Client: The target is the bacterial transcriptional regulator MntR: MAITEAVENYLETILILSKKQPDVHAIDICSYLGYSRPTVSIILKKMKDEGLVTVDNDNHIRLTDSGLEVAERIYDRHEILSEFFEFLGVDRDTAAEDACKVEHDLSPATFRLLKEHYLKISGENKGE

The starting design is a 66-residue minibinder: SAELQRQIQALVAQIRGVFAEIAEIRAEIEAEGGETPEHRARIEARQDRNLELFKRLFPVIERALQ

Folding the sequences together gives this model.
């Protein structure tokens, strides 16, 4: 089955949660997205079957390399572009709108360059 | 510094302008009913220009943060 926008949204959510906490469970996804446990469980099984996530014996959910690539692509382009534009002084609404417009037109090389530099800069400014 | 901030804004304005040009090309593609090799080449040229602009932008940002 092809990766759908719904699956991409779940993968992005798992990535976001994993940045905030060491262990991600299905209940965390339910809370973040506002979906029922049966709904989340169906999609988790689909993502497991497609090699995008793993669920260990303690029910910790982790992204595989493939799942991380998809999640980073979706999360990274929109969030990093919007944050980067705001960092440069563009107002919030314009930055988000511009990020949506350009995320499809940014070459992989340009996005990699932007991500590497911005994460370094923003990591140095954490705690502000 | 105010000067470095002006340099950043100038480069950002150029980057935004190049993305606006890509949007115009995509509107042409839609109006014409499909993409031609000439459309693709024009988009790729703008993507290459944006890569160059980003390469110039980051050293200025890094200096502004010193």
């Amino acid at each position: 089955m092809a990766i759908t926008e719904a699956v991409e949204n779940y993968l992005e959510t798992i990535l976001i949660l994993s940045k905030k906490q060491p262990d991600v469970h299905a209940i965390d996804i339910c809370s973040y997205l506002g979906y029922s446990r049966p709904t989340v469980s169906i999609i988790l099984k689909k993502m497991k079957d497609e090699g995008l996530v793993t669920v260990d014996n303690d029910n910790h959910i982790r992204l595989t390399d493939s799942g991380l690539e998809v999640a980073e692509r979706i999360y990274d382009r929109h969030e990093i572009l919007s944050e980067f534009f705001e960092f440069l002084g563009v107002d919030r609404d314009t930055a988000a709108e511009d990020a949506c417009k350009v995320e499809h037109d940014l070459s992989p090389a340009t996005f990699r360059l932007l991500k590497e530099h911005y994460l370094k800069i923003s990591g140095e400014n954490k705690g502000e | 510094s105010a000067e470095l901030q002006r340099q950043i804004q100038a480069l950002v304005a150029q980057i935004r302008g190049v993305f606006a040009e890509i949007a115009e090309i995509r509107a042409e593609i839609e109006a014409e009913g499909g993409e031609t090799p000439e459309h693709r080449a024009r988009i790729e040229a703008r993507q290459d220009r944006n890569l160059e602009l980003f390469k110039r932008l980051f050293p200025v940002i890094e200096r502004a943060l010193q």

What is the site like?

Consultant: Every structure and binding effect here is inferred by computation, not observed. The target offers a largely helical, hydrophobic surface that includes Phe84, Leu88, Val102, Leu106, Leu113, Leu114 and Ile121, along with polar Asp98, Asp105, Thr110 and His117. The binder's first helix sets Phe19 against Val102, Asp105 and Leu106, while its Arg16 and Arg26 form salt bridges to Asp98 and Asp105. Its second helix lays Leu51, Phe54, Phe58, Ile61 and Leu65 along the rest.

Client: What does tyrosine in place of the binder's Glu62 do?

Consultant: The predicted effect is positive. Glutamate at this second-helix position hydrogen-bonds to the target's His117. Tyrosine keeps that bond and also rests against His117, Lys120 and Ile121, so the ring probably helps by covering more surface. This candidate becomes the baseline, the best design so far, on which further substitutions are made.

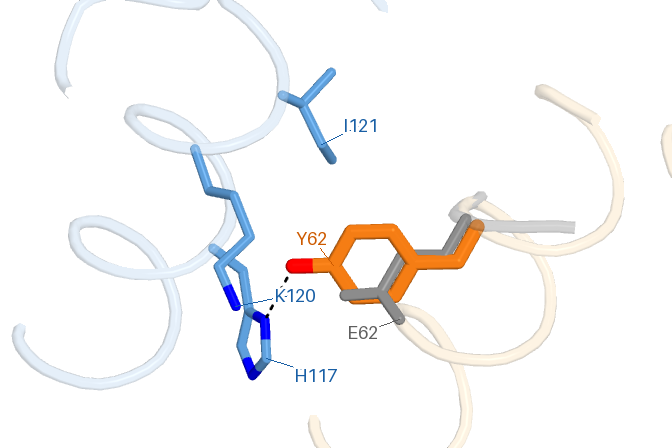
Tyrosine (orange) in place of Glu62 (gray), with the target's His117, Lys120 and Ile121 in blue. Here and below, any dashes link polar atoms that lie close in one sampled model; a bond that most other predictions lack is treated as absent in the text.

Client: And valine in place of Leu65, near the binder's end?

Consultant: Computed binding goes down. Leucine reaches the target's Phe87 and Ile121, whereas valine only grazes Phe87. Though also hydrophobic, valine seems too short to span the gap. Leu65 stays.

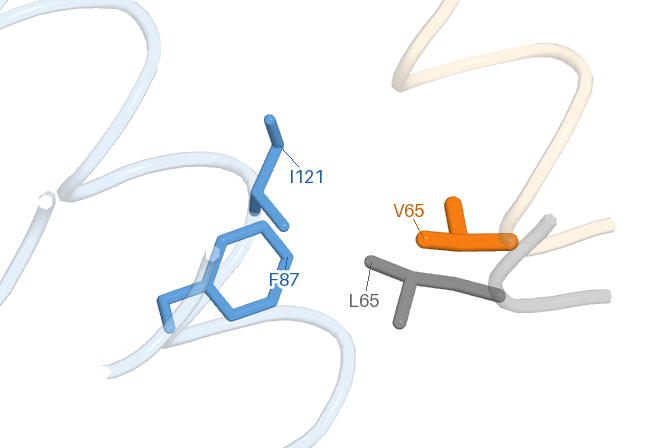
Valine in place of Leu65, beside the target's Phe87 and Ile121.

Client: What about leucine in place of Arg16, histidine in place of both Arg26 and Leu51, and serine in place of Pro59?

Consultant: Together they bring a predicted gain. Both salt bridges go: Leu16 merely brushes the target's Phe85, Asp98 and Val102, and His26 hydrogen-bonds to Asp105. His51 keeps leucine's packing against the target's Ala109 and Thr110, adds Leu113, and hydrogen-bonds to Thr110. Ser59, like proline, makes no lasting contact, though serine should strain a helix less. The binder's Phe58 also picks up Leu113, while its Gln47 loses Ser107. No single substitution can take the credit, and all four enter the baseline.

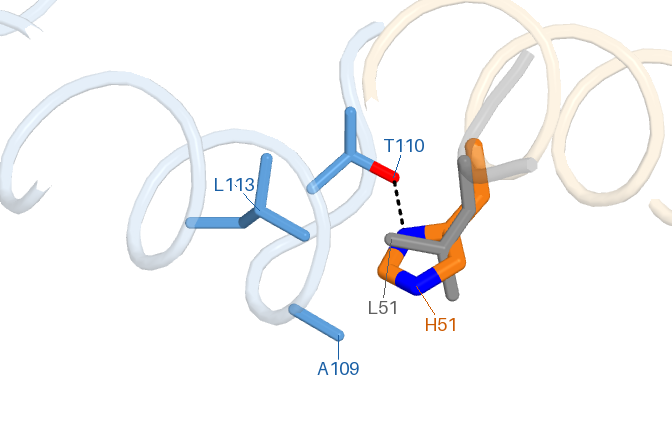
Histidine in place of Leu51, with the target's Ala109, Thr110 and Leu113.

Client: How does leucine in place of Ile8 fare?

Consultant: Predicted affinity is about level. Isoleucine, on the first helix, only skims the target's Leu88, and leucine has no steady partner, so there is apparently little to lose. The baseline keeps Ile8.

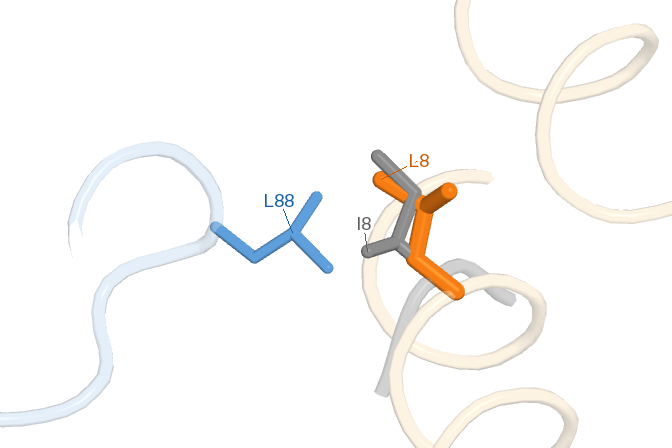
Leucine in place of Ile8, with the target's Leu88.

Client: Suppose we have lysine in place of Leu16, histidine in place of Phe19, and glutamate in place of both His51 and Phe58?

Consultant: That is a large predicted loss, with no reliable placement on the target. In the baseline, Phe19 covers the target's Val102 and Leu106, and Phe58 lies among Phe84, Leu113, Leu114, His117 and Ile121. Burying polar or charged groups there is plausibly costly, since they must shed water, but the four effects cannot be separated. None is kept.

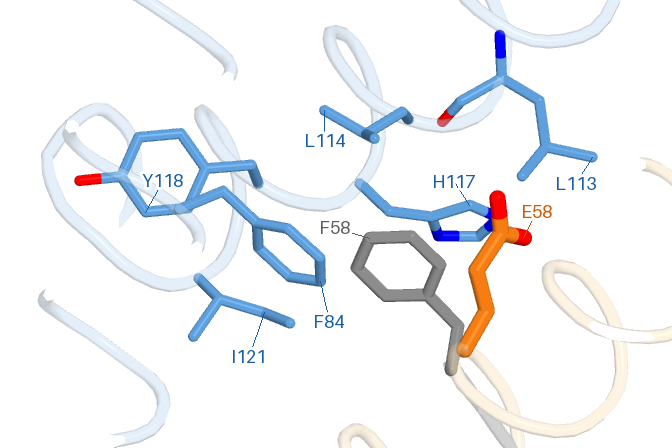
Glutamate in place of Phe58, overlaid on the baseline's pose near the target's Phe84, Leu114 and His117.

Client: And arginine in place of Leu16, histidine in place of Phe19, aspartate in place of Leu57 and tyrosine in place of Phe58?

Consultant: Predicted affinity falls sharply, and the binding geometry is uncertain. The starting design accommodates Arg16, so suspicion leans toward the others, which add polarity to hydrophobic contacts. Aspartate, for example, puts a charge where Leu57 meets the target's Phe84. The baseline stands.

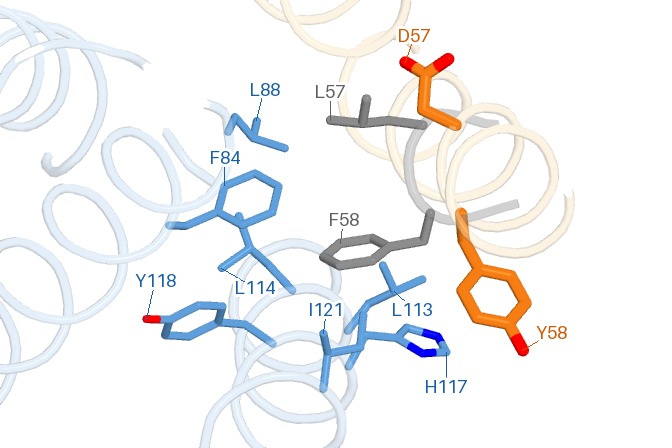
Tyrosine in place of Phe58 and aspartate in place of Leu57, overlaid on the baseline's pose near the target's Phe84, Leu88 and Leu114.

Client: What comes of leucine in place of Phe58 with histidine in place of Tyr62?

Consultant: This candidate is a far poorer predicted binder, and it is dropped. The original rings, a helical turn apart, both lie against the target's His117 and Ile121. Shrinking them together may uncover that patch, although there is no trustworthy pose to confirm it.

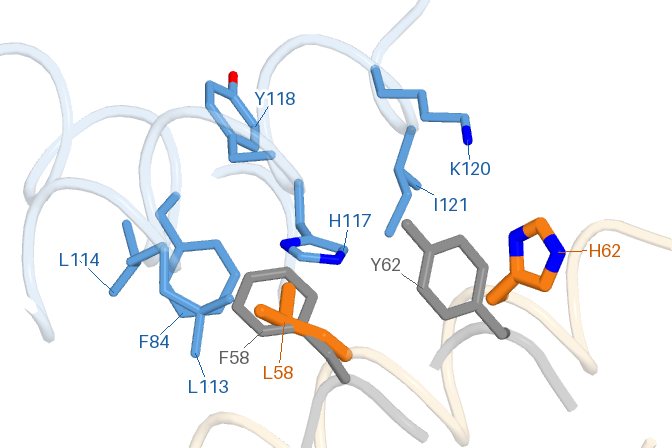
Leucine in place of Phe58 and histidine in place of Tyr62, with the target's Phe84, His117 and Ile121.

Client: How about leucine in place of Phe19, phenylalanine in place of Lys55, isoleucine in place of Leu57 and histidine in place of Tyr62?

Consultant: Computed binding goes down steeply, leaving no dependable arrangement. The old side chains touch the target's Val102, Leu113, Phe84 and His117, respectively, so the changes span the interface. Most of the new ones are hydrophobic, which suggests that shape matters as well as greasiness. None carries forward.

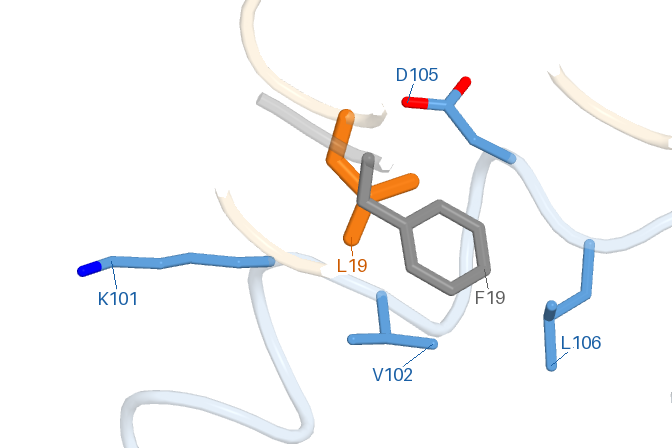
Leucine in place of Phe19, with the target's Val102, Asp105 and Leu106.

Client: What does valine in place of Phe58 do?

Consultant: The predicted effect is roughly neutral. Valine retains the target's His117 but gives up Phe84, Leu113, Leu114 and Ile121, while the binder's Ile8 settles against Leu88. The contacts don't readily explain such tolerance, and it cautions against blaming position 58 alone for the earlier losses. Phe58 remains.

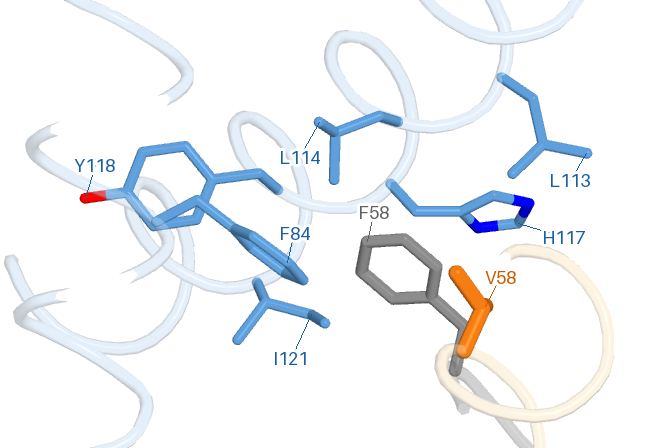
Valine in place of Phe58, with the target's Phe84, Leu113, Leu114, His117 and Ile121.

Client: And tyrosine in place of Phe54 with alanine in place of Lys55?

Consultant: The predicted effect is strongly negative, and the candidate cannot be placed with confidence. Phe54, on the second helix, sits against the target's Leu106, Thr110 and Leu114, and Lys55 leans on Leu113. A hydroxyl may fit badly in that mostly nonpolar spot, and alanine may fall short of Leu113. Either could contribute, and neither is adopted.

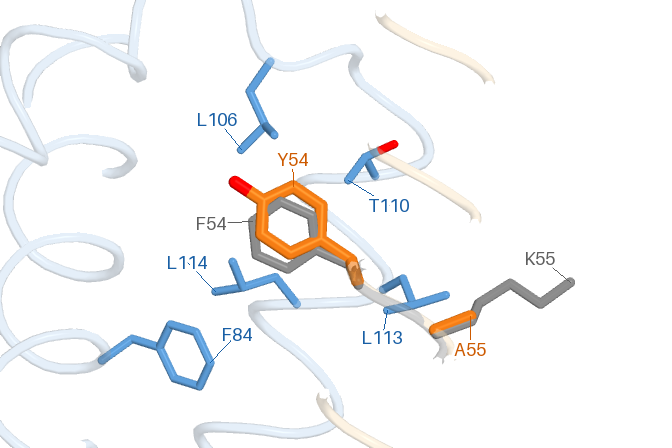
Tyrosine in place of Phe54 and alanine in place of Lys55, overlaid on the baseline's pose near the target's Leu106, Thr110 and Leu113.

Client: What about tryptophan in place of Phe54?

Consultant: It gives a large predicted loss by itself, with no credible pose. Tryptophan is still aromatic, but its double ring is probably too bulky for the space by the target's Leu106, Thr110 and Leu114. Phe54 stays.

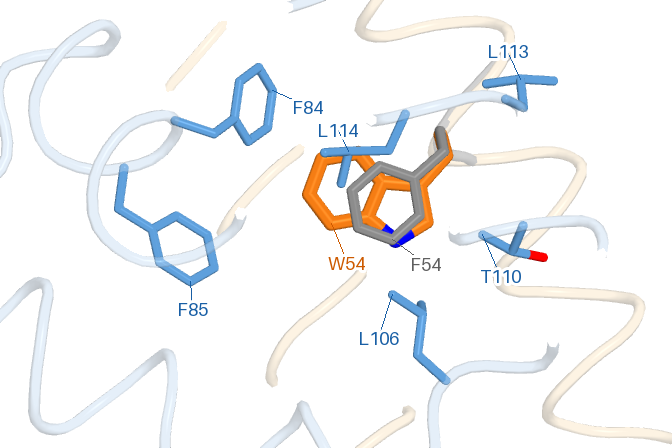
Tryptophan in place of Phe54, overlaid on the baseline's pose near the target's Leu106, Thr110 and Leu114.

Client: And phenylalanine in place of Tyr62?

Consultant: Computed binding hardly moves. The hydrogen bond to the target's His117 disappears, but the ring still lies against His117 and Ile121, so the hydroxyl looks dispensable. The baseline retains tyrosine.

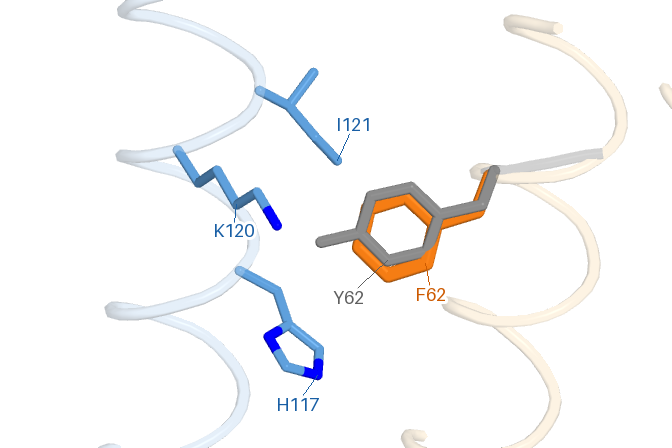
Phenylalanine in place of Tyr62, with the target's His117, Lys120 and Ile121.

Client: How does glutamine in place of Phe54 fare?

Consultant: Predicted affinity falls a long way, and the docking becomes unreliable. A flexible, polar amide presumably cannot match a flat, nonpolar ring against the target's Leu106 and Leu114. Taken with tryptophan, this suggests that both size and chemistry matter here. The baseline is unchanged.

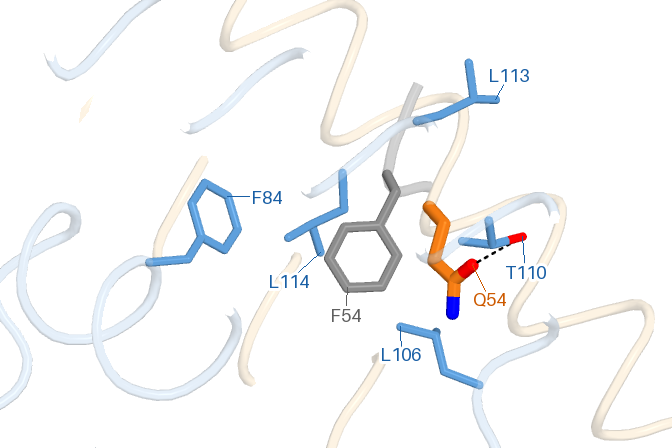
Glutamine in place of Phe54, with the target's Leu106, Thr110 and Leu114.

Client: What about leucine in place of Ile8 together with alanine in place of Asn50?

Consultant: That candidate is a better predicted binder. Neither new side chain steadily touches the target, but the binder's Phe54 now also reaches the target's Phe84. Leu8 alone changes little, which points to Ala50 or the pairing. Alanine favors helices and sits a turn from Phe54, so it may steady that stretch. Both substitutions join the baseline.

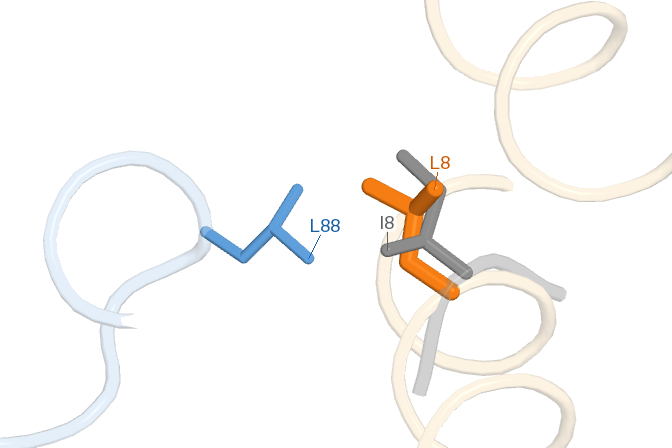
Leucine in place of Ile8, shown with the target's Leu88.

Client: And isoleucine in place of Leu8 with glutamate in place of Tyr62?

Consultant: There is no clear predicted change. Glutamate only brushes the target's His117, and the binder's Phe54 loses Phe84, but Ile8 now rests on the target's Leu88. That contact might offset the missing ring, though the pair leaves this unresolved. Leu8 and Tyr62 stay.

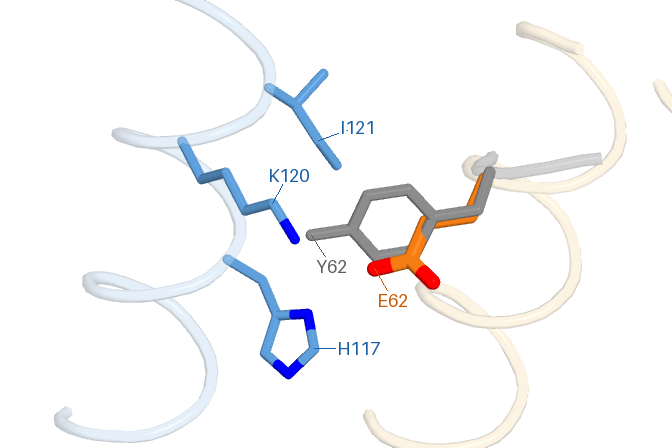
Glutamate in place of Tyr62, with the target's His117, Lys120 and Ile121.

Client: What does tryptophan in place of Phe19 do?

Consultant: Computed binding goes down drastically, and no convincing pose emerges. Phenylalanine fits against the target's Val102, Asp105 and Leu106, where a larger ring probably crowds the first helix away. Phe19 is retained.

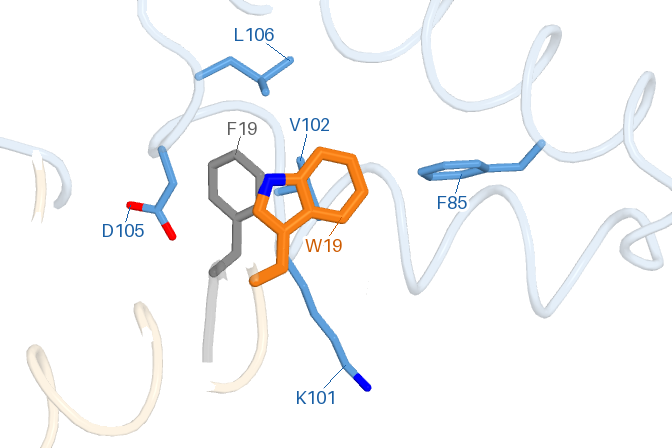
Tryptophan in place of Phe19, with the target's Val102, Asp105 and Leu106.

Client: How about arginine in place of Gln47 with glutamine in place of Phe54?

Consultant: The predicted loss is large, with the placement unresolved. In the baseline, Gln47 hydrogen-bonds to the backbone of the target's Asp105, and Phe54 meets Phe84, Leu106, Thr110 and Leu114. Gln54 alone gives a similar result on the earlier baseline, so this says little about arginine. Neither is kept.

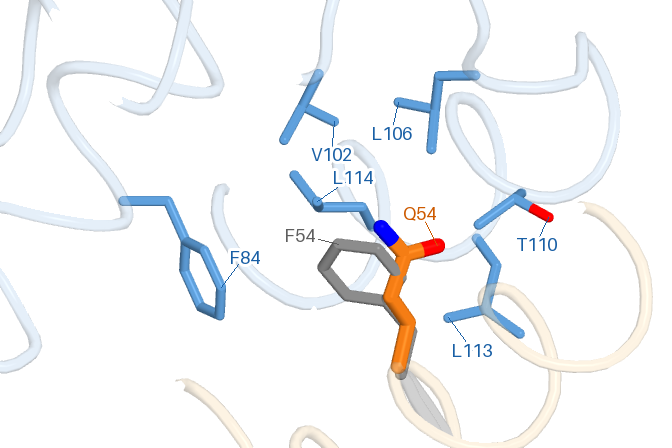
Glutamine in place of Phe54, overlaid on the baseline's pose near the target's Phe84, Leu106 and Leu114.

Client: And arginine in place of Phe19 with methionine in place of Gln47?

Consultant: This is a much poorer predicted binder, without a reliable pose. Although the target's Asp105 is nearby, arginine would bring charge against Val102 and Leu106, and methionine cannot reproduce glutamine's hydrogen bond. Either may be responsible, and the baseline holds.

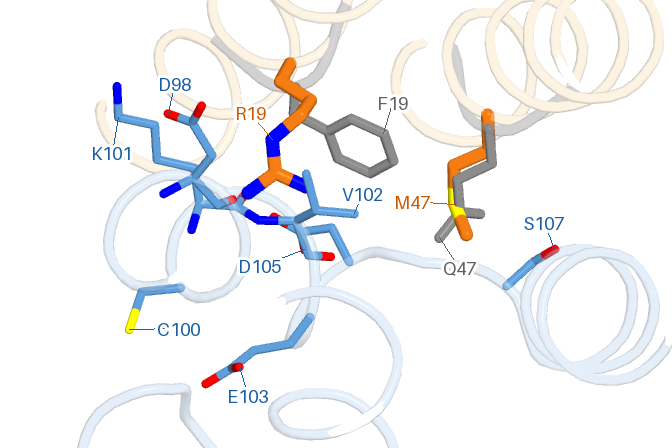
Arginine in place of Phe19 and methionine in place of Gln47, overlaid on the baseline's pose near the target's Val102, Asp105 and Ser107.

Client: Which design comes out best overall?

Consultant: The one carrying Leu8, Leu16, His26, Ala50, His51, Ser59 and Tyr62. It is a far better predicted binder than the start, with a confidently modelled interface: SAELQRQLQALVAQILGVFAEIAEIHAEIEAEGGETPEHRARIEARQDRAHELFKRLFSVIYRALQ

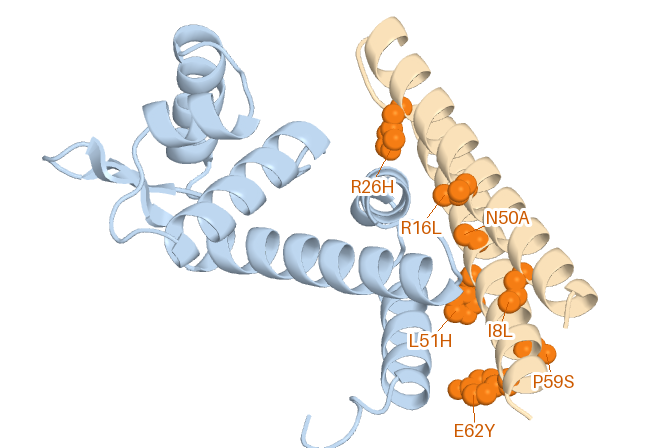
The final complex, with the target pale blue, the binder pale orange and side chains that differ from the start as orange spheres.

Client: So what does this target want from a binder?

Consultant: The predictions favor phenylalanine at binder positions 19 and 54, the first against the target's Val102, Asp105 and Leu106, the second against Phe84, Leu106, Thr110 and Leu114. Every candidate replacing either shows a large predicted loss.

Farther along the binder, they favor leucine's reach over valine's at 65 and a ring at 62 against the target's His117 and Ile121, although glutamate is tolerated alongside Ile8. Position 58 accepts valine despite phenylalanine's broad contacts. The best model also has hydrogen bonds from the binder's His26 and Gln47 to the target's Asp105, and from His51 to Thr110, plus a helix-friendly Ala50, though none of these is tested alone.

They argue against tryptophan or polar side chains at 19 and 54, against shrinking 58 and 62 together and, more tentatively, against putting charges on the binder's hydrophobic face.